The target is nitrogen regulatory protein P-II: MKLYNVKLLTITCEILAQENIIEILKKHEITGYTTYEVDGNGARGLRGQGLKTEKNVKVEVIMREEKLQDIVEEISRTLFANYAIVLYVSDVGVLRPEKF

The starting antibody Fv, numbered sequentially along each chain, is: VH: DVQLQESGPSLVKPSQTLSLTCSVTGDSVESDYWSWIRKFPGNRLEYMGYVNPDGSTYYNPSLKSRISITRDTSKNQYYLDLNSVTTEDTATYYCANQARGYWGQGTLVTVSA VL: DIVLTQSPATLSVTPGNSVSLSCRASQSVSRFLHWYQQKSHESPRLLIKFASESVSGIPSRFSGSGSGTDFTLSINSVETEDFGMYFCQQNDSRPETFGGGTKLEIK

Every structure and binding outcome described here is a computational prediction, and none has been measured.

The first variant is VL F32L+F50I+E53N. In the starting design, VL Phe32 rests against target Asn20, Glu23 and Ile24, VL Phe50 covers target Asn20, Leu79, Asn82 and Tyr83, and VL Glu53 hydrogen-bonds to that tyrosine. According to the structural model, these mutations greatly decrease binding, and the starting design remains the incumbent. The variant cannot be placed reliably on the target. Smaller side chains may fail to replace two broad rings and a hydrogen bond, although their effects cannot be separated.

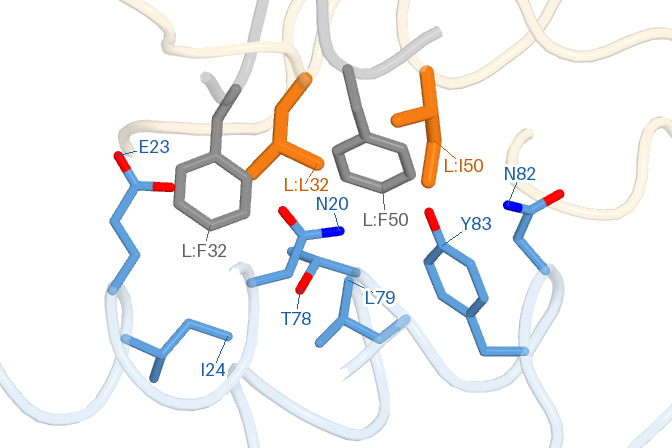
VL F50I and F32L, with old side chains in gray and new ones in orange, beside target Asn20, Glu23, Ile24, Leu79 and Tyr83 in blue. In every panel, a dashed line is a polar contact in that particular model; some don't hold up in repeat predictions, and the text doesn't count them.

VH Y50L+N52G is combined with VL R94L. Both VH Tyr50 and VL Arg94 lie against target Arg77 and engage target Glu73, by a hydrogen bond and a salt bridge respectively, while VH Asn52 has no consistent contact. In silico, the combination should lower affinity sharply. No dependable complex emerges, plausibly because leucines cannot supply the polar partners that target Glu73 loses.

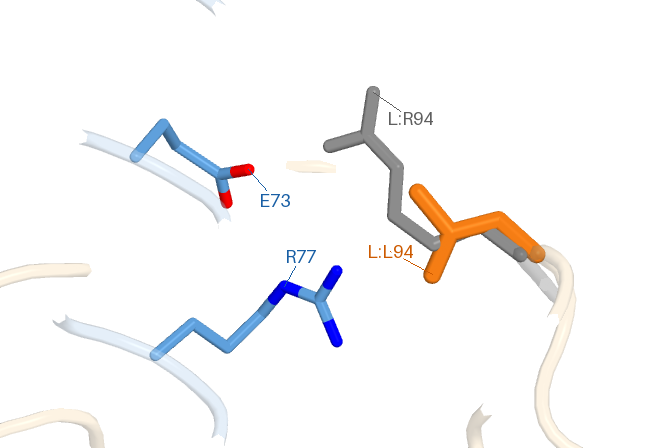
VL R94L, superposed on the incumbent's pose, near target Glu73 and Arg77.

VH R100M replaces a CDR-H3 arginine that leans on target Ala81. Computationally, this binder compares favorably with the incumbent and takes its place. The methionine makes no lasting contact. VH Ala99 now meets target Ala81 but loses its backbone hydrogen bond to target Asn82, against which VL Lys49 also stops packing. These shifts do not readily explain the gain.

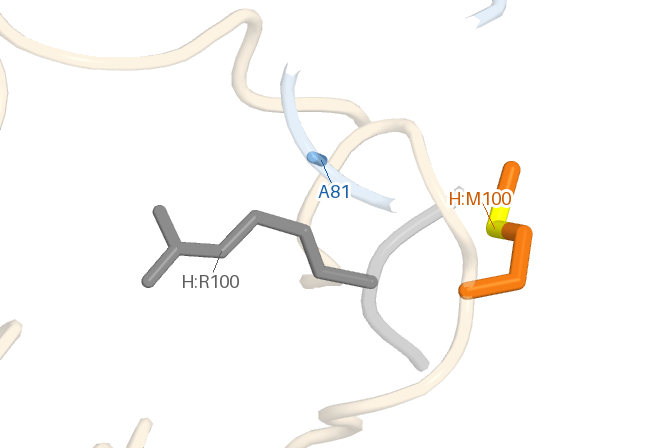
VH R100M beside target Ala81.

VL E53Y alters the CDR-L2 glutamate that both touches and hydrogen-bonds to target Tyr83. The mutation is predicted to weaken affinity severely and is discarded. The new tyrosine still lies against target Tyr83, but the hydrogen bond is gone. A carboxylate is a good acceptor for a phenolic hydroxyl, and a bulky ring in its place may add crowding to the loss of that bond.

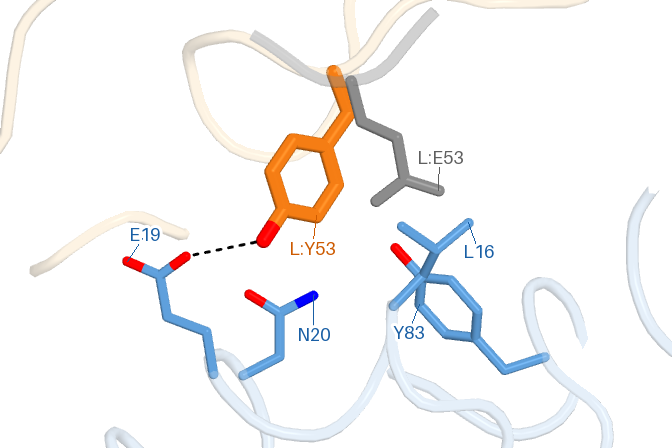
VL E53Y with target Leu16, Glu19, Asn20 and Tyr83.

VL R31K+E53A+N91I changes the same glutamate along with VL Asn91, which grazes target Arg77 and Thr78, and VL Arg31, which touches target Glu23, ion-pairs with Glu19 and hydrogen-bonds to Asn20. The variant is a weaker predicted binder than the incumbent. Lysine preserves the salt bridge but not the hydrogen bond, alanine hardly reaches target Tyr83, and isoleucine only brushes target Thr78. The lost hydrogen bonds probably outweigh a new salt bridge between VH Asp27 and target Arg47.

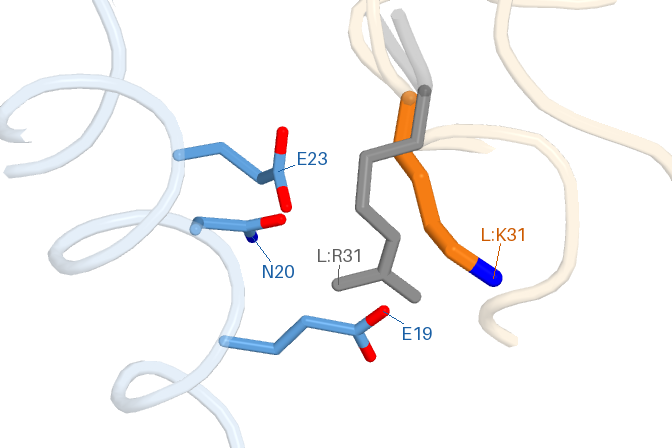
VL R31K with target Glu19, Asn20 and Glu23.

VL D92F replaces a CDR-L3 aspartate that holds target Lys27 through a salt bridge and a backbone hydrogen bond. According to the structural model, it increases binding, and the variant becomes the incumbent. Phenylalanine keeps the backbone bond and settles against the lysine, while packing on target Glu23 passes from VL Phe32 to VL Ser30. Lysine has a long hydrocarbon stem, and covering it with a nonpolar ring may be worth more here than an ion pair competing with water.

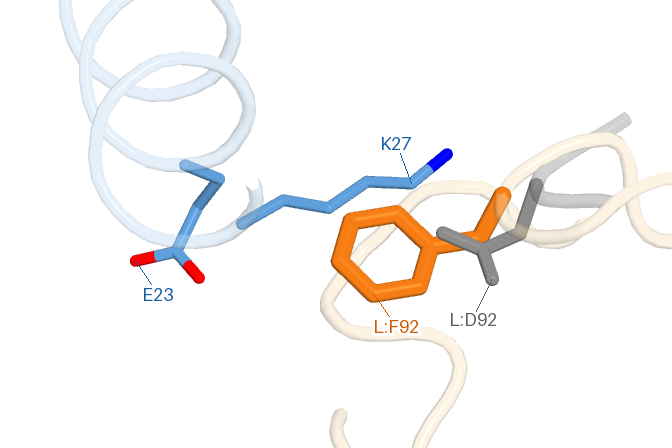
VL D92F with target Glu23 and Lys27.

VH A99G removes the methyl group from a CDR-H3 residue that now only skims target Ala81 and Asn82. In silico, it should not appreciably alter affinity, so the alanine stays. Glycine makes the same faint contacts, suggesting that the methyl contributes little.

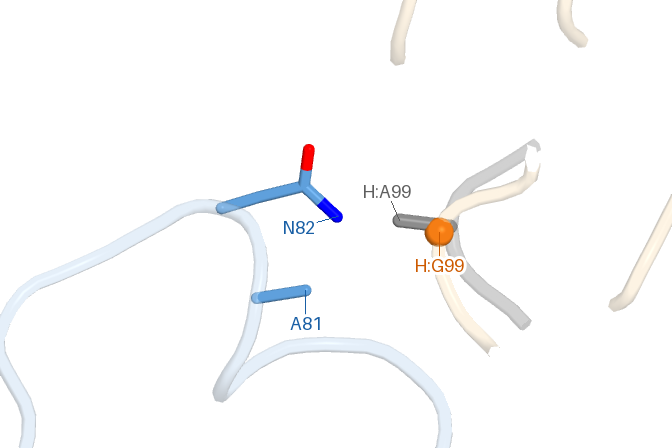
VH A99G with target Ala81 and Asn82.

VH Y50E is paired with VL S30I+N91F. In the incumbent, VH Tyr50 hydrogen-bonds to target Glu73 and Arg77, VL Ser30 hydrogen-bonds to target Glu23, and VL Asn91 sits at the fringe of target Arg77 and Thr78. Computationally, the variant binds less favorably than the incumbent. VH Glu50 scarcely reaches target Arg77, VL Ile30 retains only packing, and VL Phe92 loses its backbone bond. VL Phe91 gains packing on target Thr78 and a backbone bond to Arg77, and CDR-H3 adds contacts, but these apparently cannot offset the losses.

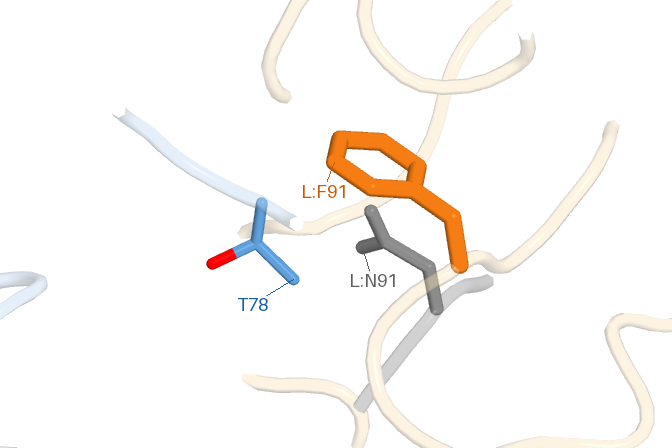
VL N91F beside target Thr78.

In VL R31N+F32W+F92H, the outgoing arginine contacts target Glu19 and Asn20, VL Phe32 spans target Asn20, Ile24, Thr78 and Leu79, and VL Phe92 covers target Lys27. The set is predicted to weaken affinity and is not retained. Tryptophan keeps the old ring's contacts and adds a hydrogen bond to target Glu23. Asparagine and histidine preserve their positions' hydrogen bonds but give up packing on target Glu19 and Lys27, respectively, which may account for the decline.

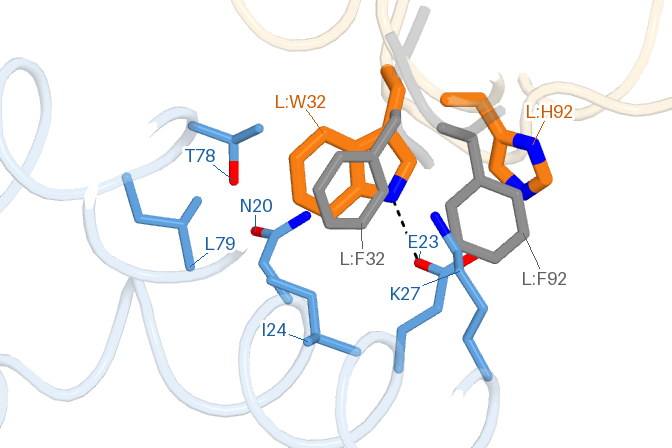
VL F32W and F92H among target Asn20, Glu23, Ile24, Lys27, Thr78 and Leu79.

VL S30Y enlarges the CDR-L1 serine that touches and hydrogen-bonds to target Glu23. This variant is expected to be a weaker binder than the incumbent. Tyrosine lies against the glutamate without bonding to it, and neighboring VL Arg31 no longer packs against target Glu19. The likely difficulty is bulk, since a large ring could disturb how the loop sits on the target helix.

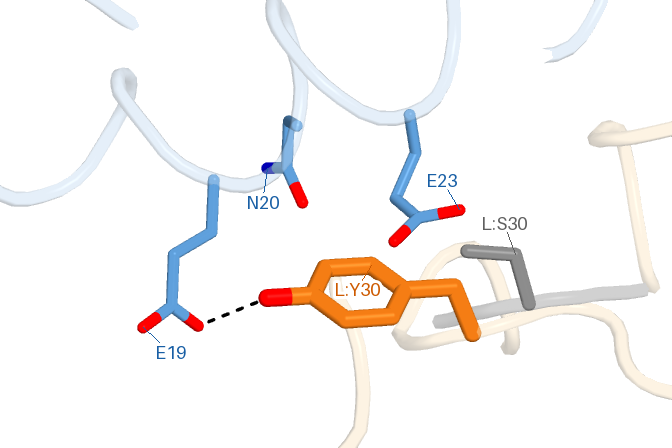
VL S30Y with target Glu19, Asn20 and Glu23.

VL S30R+F50W+F92Y changes that serine again, together with the ring over target Asn20, Leu79, Asn82 and Tyr83 and the ring on target Lys27. According to the structural model, binding decreases greatly. VL Arg30 forms a salt bridge with target Glu23 but presses on the like-charged target Lys26, while VL Tyr92 reproduces the earlier contacts. VL Trp50 trades target Asn82 and Tyr83 for Ile24, and VL Glu53 also loses its packing on that tyrosine. Charge repulsion and a looser hold on the target loop are both plausible causes.

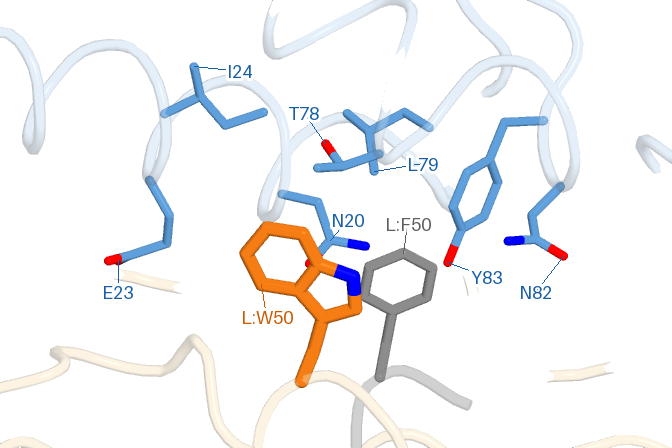
VL F50W among target Asn20, Ile24, Leu79, Asn82 and Tyr83.

VH Y33R is made alongside VL E96Q. The CDR-H1 tyrosine lies across target Ser76 and Arg77 and hydrogen-bonds to the serine, whereas the CDR-L3 glutamate only just reaches target Arg77 in this incumbent. In silico, the pair should lower affinity drastically. The model finds no trustworthy binding arrangement. Adding a positive charge and removing a negative one near a target arginine is probably unfavorable, as is losing the ring.

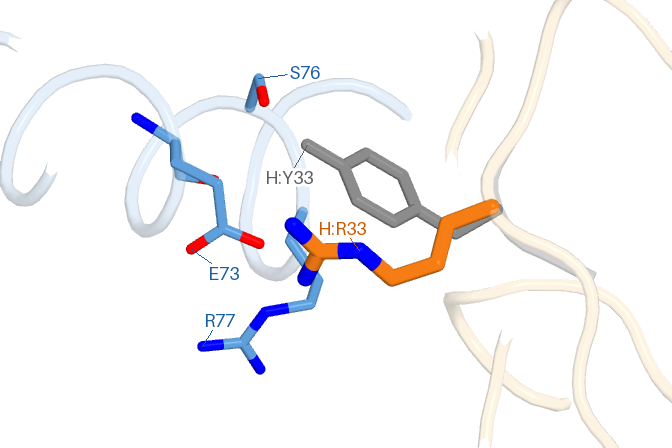
VH Y33R, superposed on the incumbent's pose, near target Glu73, Ser76 and Arg77.

VL R31N+F32H alters adjacent CDR-L1 residues, the arginine that meets target Glu19 and Asn20 and the phenylalanine seated on target Asn20, Ile24, Thr78 and Leu79. Computationally, the variant binds far less favorably than the incumbent. Its position on the target is too uncertain for contacts to be assigned. The earlier variant containing VL R31N suffered less, which hints, without isolating the cause, that polar histidine is a poor match for this largely hydrophobic patch.

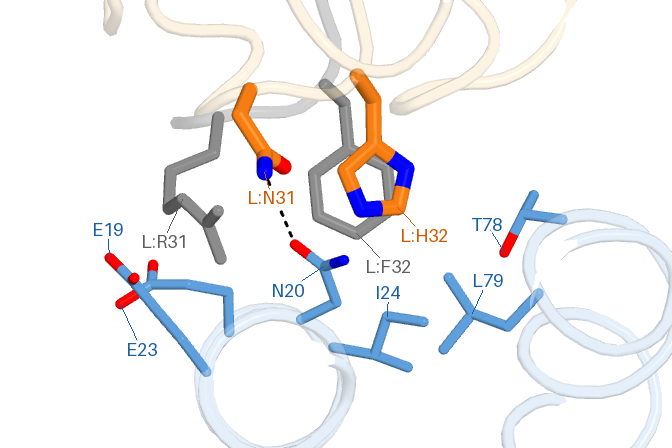
VL F32H and R31N with target Glu19, Asn20, Ile24, Thr78 and Leu79.

VL K49M replaces a framework lysine that hydrogen-bonds to target Asn82. It is predicted to leave affinity essentially as it is, and the lysine is kept. Methionine rests against the same asparagine, so packing by a similarly long side chain may roughly compensate for the bond.

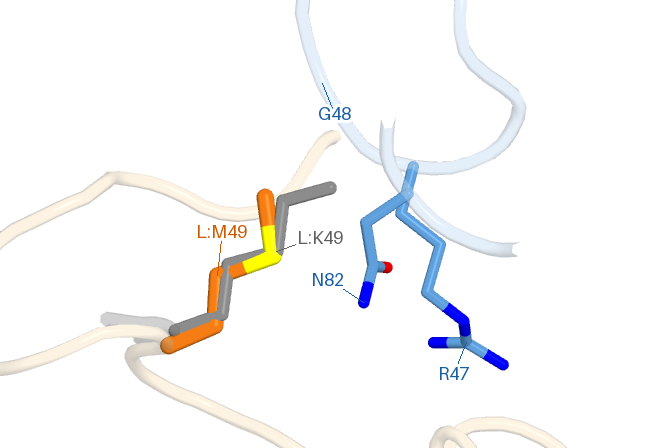
VL K49M with target Arg47, Gly48 and Asn82.

VH D54F accompanies VL S30A. The CDR-H2 aspartate has no stable partner on the target, while the serine touches and hydrogen-bonds to target Glu23. The variant is a stronger predicted binder than the incumbent, and both mutations are carried forward. VH Phe54 also lacks a steady contact, VL Ala30 still meets target Glu23, and VL Arg94 regains packing on target Arg77. The serine's hydrogen bond thus seems dispensable, but neither mutation can be credited alone.

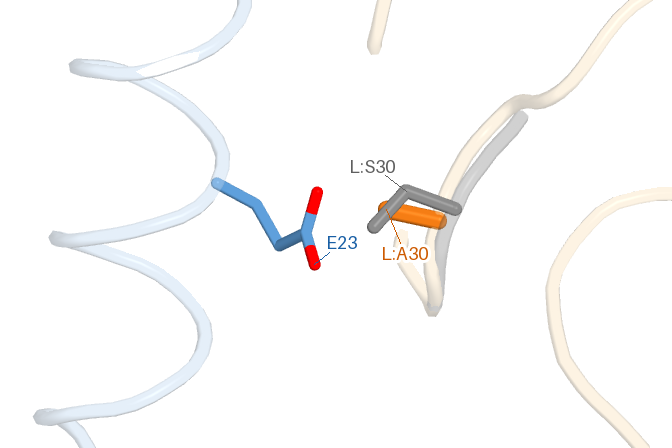
VL S30A beside target Glu23.

VL F92E+E96D changes two CDR-L3 residues, the phenylalanine now lying against target Glu23 and Lys27 and the glutamate now salt-bridged to target Arg77. According to the structural model, the pair decreases binding. VL Glu92 ion-pairs with target Lys27 and VL Arg31 recovers contacts, but VL Asp96 disengages, and VL Phe32 lifts off target Thr78 and Leu79. Aspartate is probably too short to reach the arginine, and the new polar contacts appear not to repay the combined losses.

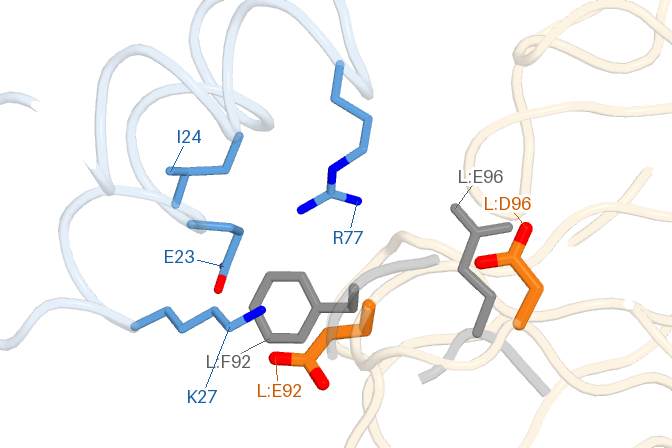
VL F92E and E96D with target Glu23, Ile24, Lys27 and Arg77.

VH S31N+Y33F is joined by VL R94K. VH Ser31 grazes target Arg47, VH Tyr33 covers target Glu73, Ser76 and Arg77 with a hydrogen bond to Ser76, and VL Arg94 lies against target Arg77 despite their like charges. In silico, these mutations should not noticeably alter affinity, and the incumbent stands. VH Asn31 makes no regular contact, VH Phe33 keeps the packing without the bond, and VL Lys94 exchanges packing for a salt bridge to target Glu73. The ring at VH position 33 may matter more than its hydroxyl, although compensation is possible.

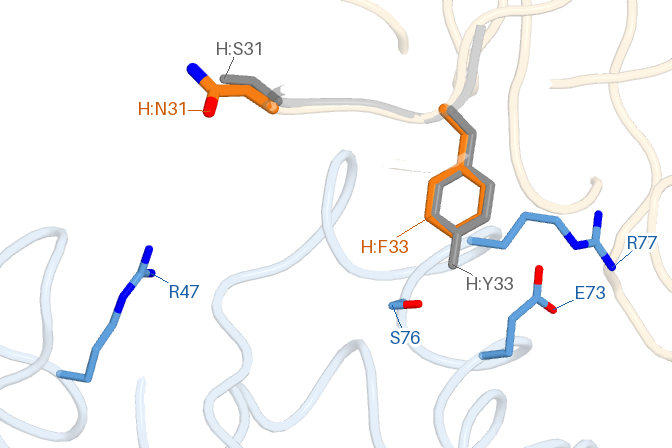
VH Y33F and S31N with target Arg47, Glu73, Ser76 and Arg77.

VH D32G+S56N+Q98L replaces an aspartate salt-bridged to target Arg47, a serine with no persistent contact, and a glutamine resting on target Arg77. Computationally, the variant binds more favorably than the incumbent and succeeds it. None of the new residues steadily touches the target. Instead, VH Asn52 gains a hydrogen bond to target Glu73, and backbone hydrogen bonds link VH Ala99 to target Asn82 and VL Asn91 to target Arg77. The benefit is therefore probably indirect, through better seating of the loops, and cannot be assigned to one mutation.

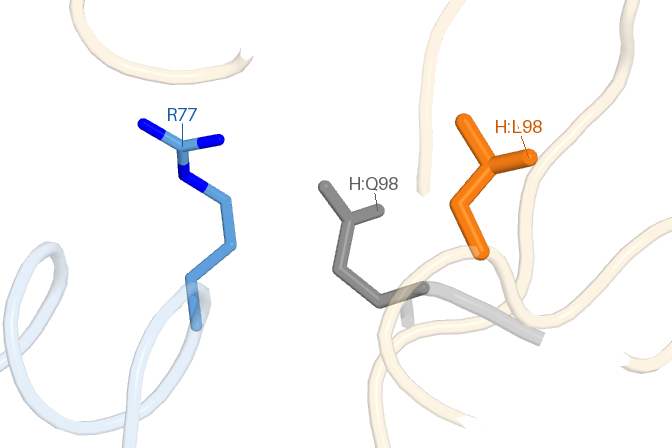
VH Q98L beside target Arg77.

The best design overall carries VH D32G+D54F+S56N+Q98L+R100M and VL S30A+D92F, and it is predicted to bind far better than the starting Fv. Its sequence is: VH: DVQLQESGPSLVKPSQTLSLTCSVTGDSVESGYWSWIRKFPGNRLEYMGYVNPFGNTYYNPSLKSRISITRDTSKNQYYLDLNSVTTEDTATYYCANLAMGYWGQGTLVTVSA VL: DIVLTQSPATLSVTPGNSVSLSCRASQSVARFLHWYQQKSHESPRLLIKFASESVSGIPSRFSGSGSGTDFTLSINSVETEDFGMYFCQQNFSRPETFGGGTKLEIK

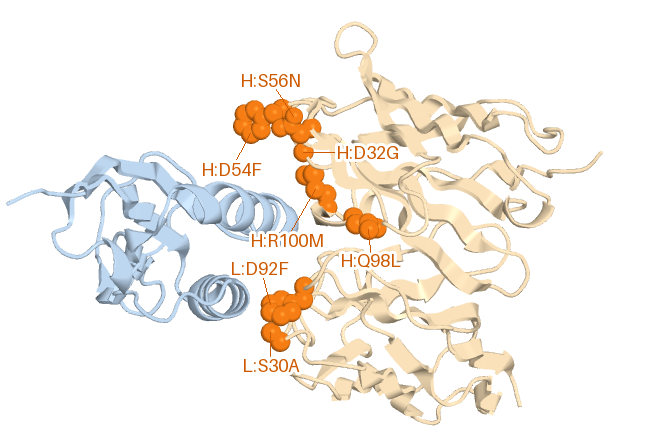
The final complex, with the target in pale blue, the binder in pale orange and the side chains that differ from the start as orange spheres.

Taken together, the predictions favor an interface carried by aromatic side chains. VL Phe32 and Phe50 cover the target surface from Ile24 and Leu79 to Tyr83, and phenylalanine at VL position 92 suits target Lys27 better than aspartate does. VH Tyr33 and Tyr50 surround target Glu73, Ser76 and Arg77, with phenylalanine apparently tolerated at the former position. The favored polar partners are full-length glutamates, VL Glu53 for target Tyr83 and VL Glu96 for target Arg77, although only the first is varied alone. VL position 30 fares best when small, VL position 49 and VH position 99 each tolerate a modest change, and VH loop residues without direct contacts can still offer gains.

The predictions disfavor bulky side chains at VL positions 30 and 53. On the less direct evidence of combined mutations, they also disfavor replacing the central rings with aliphatic or polar residues, enlarging VL Phe50, and adding positive charge near target Lys26 or Arg77. They favor preserving well-seated rings over trading them for extra salt bridges.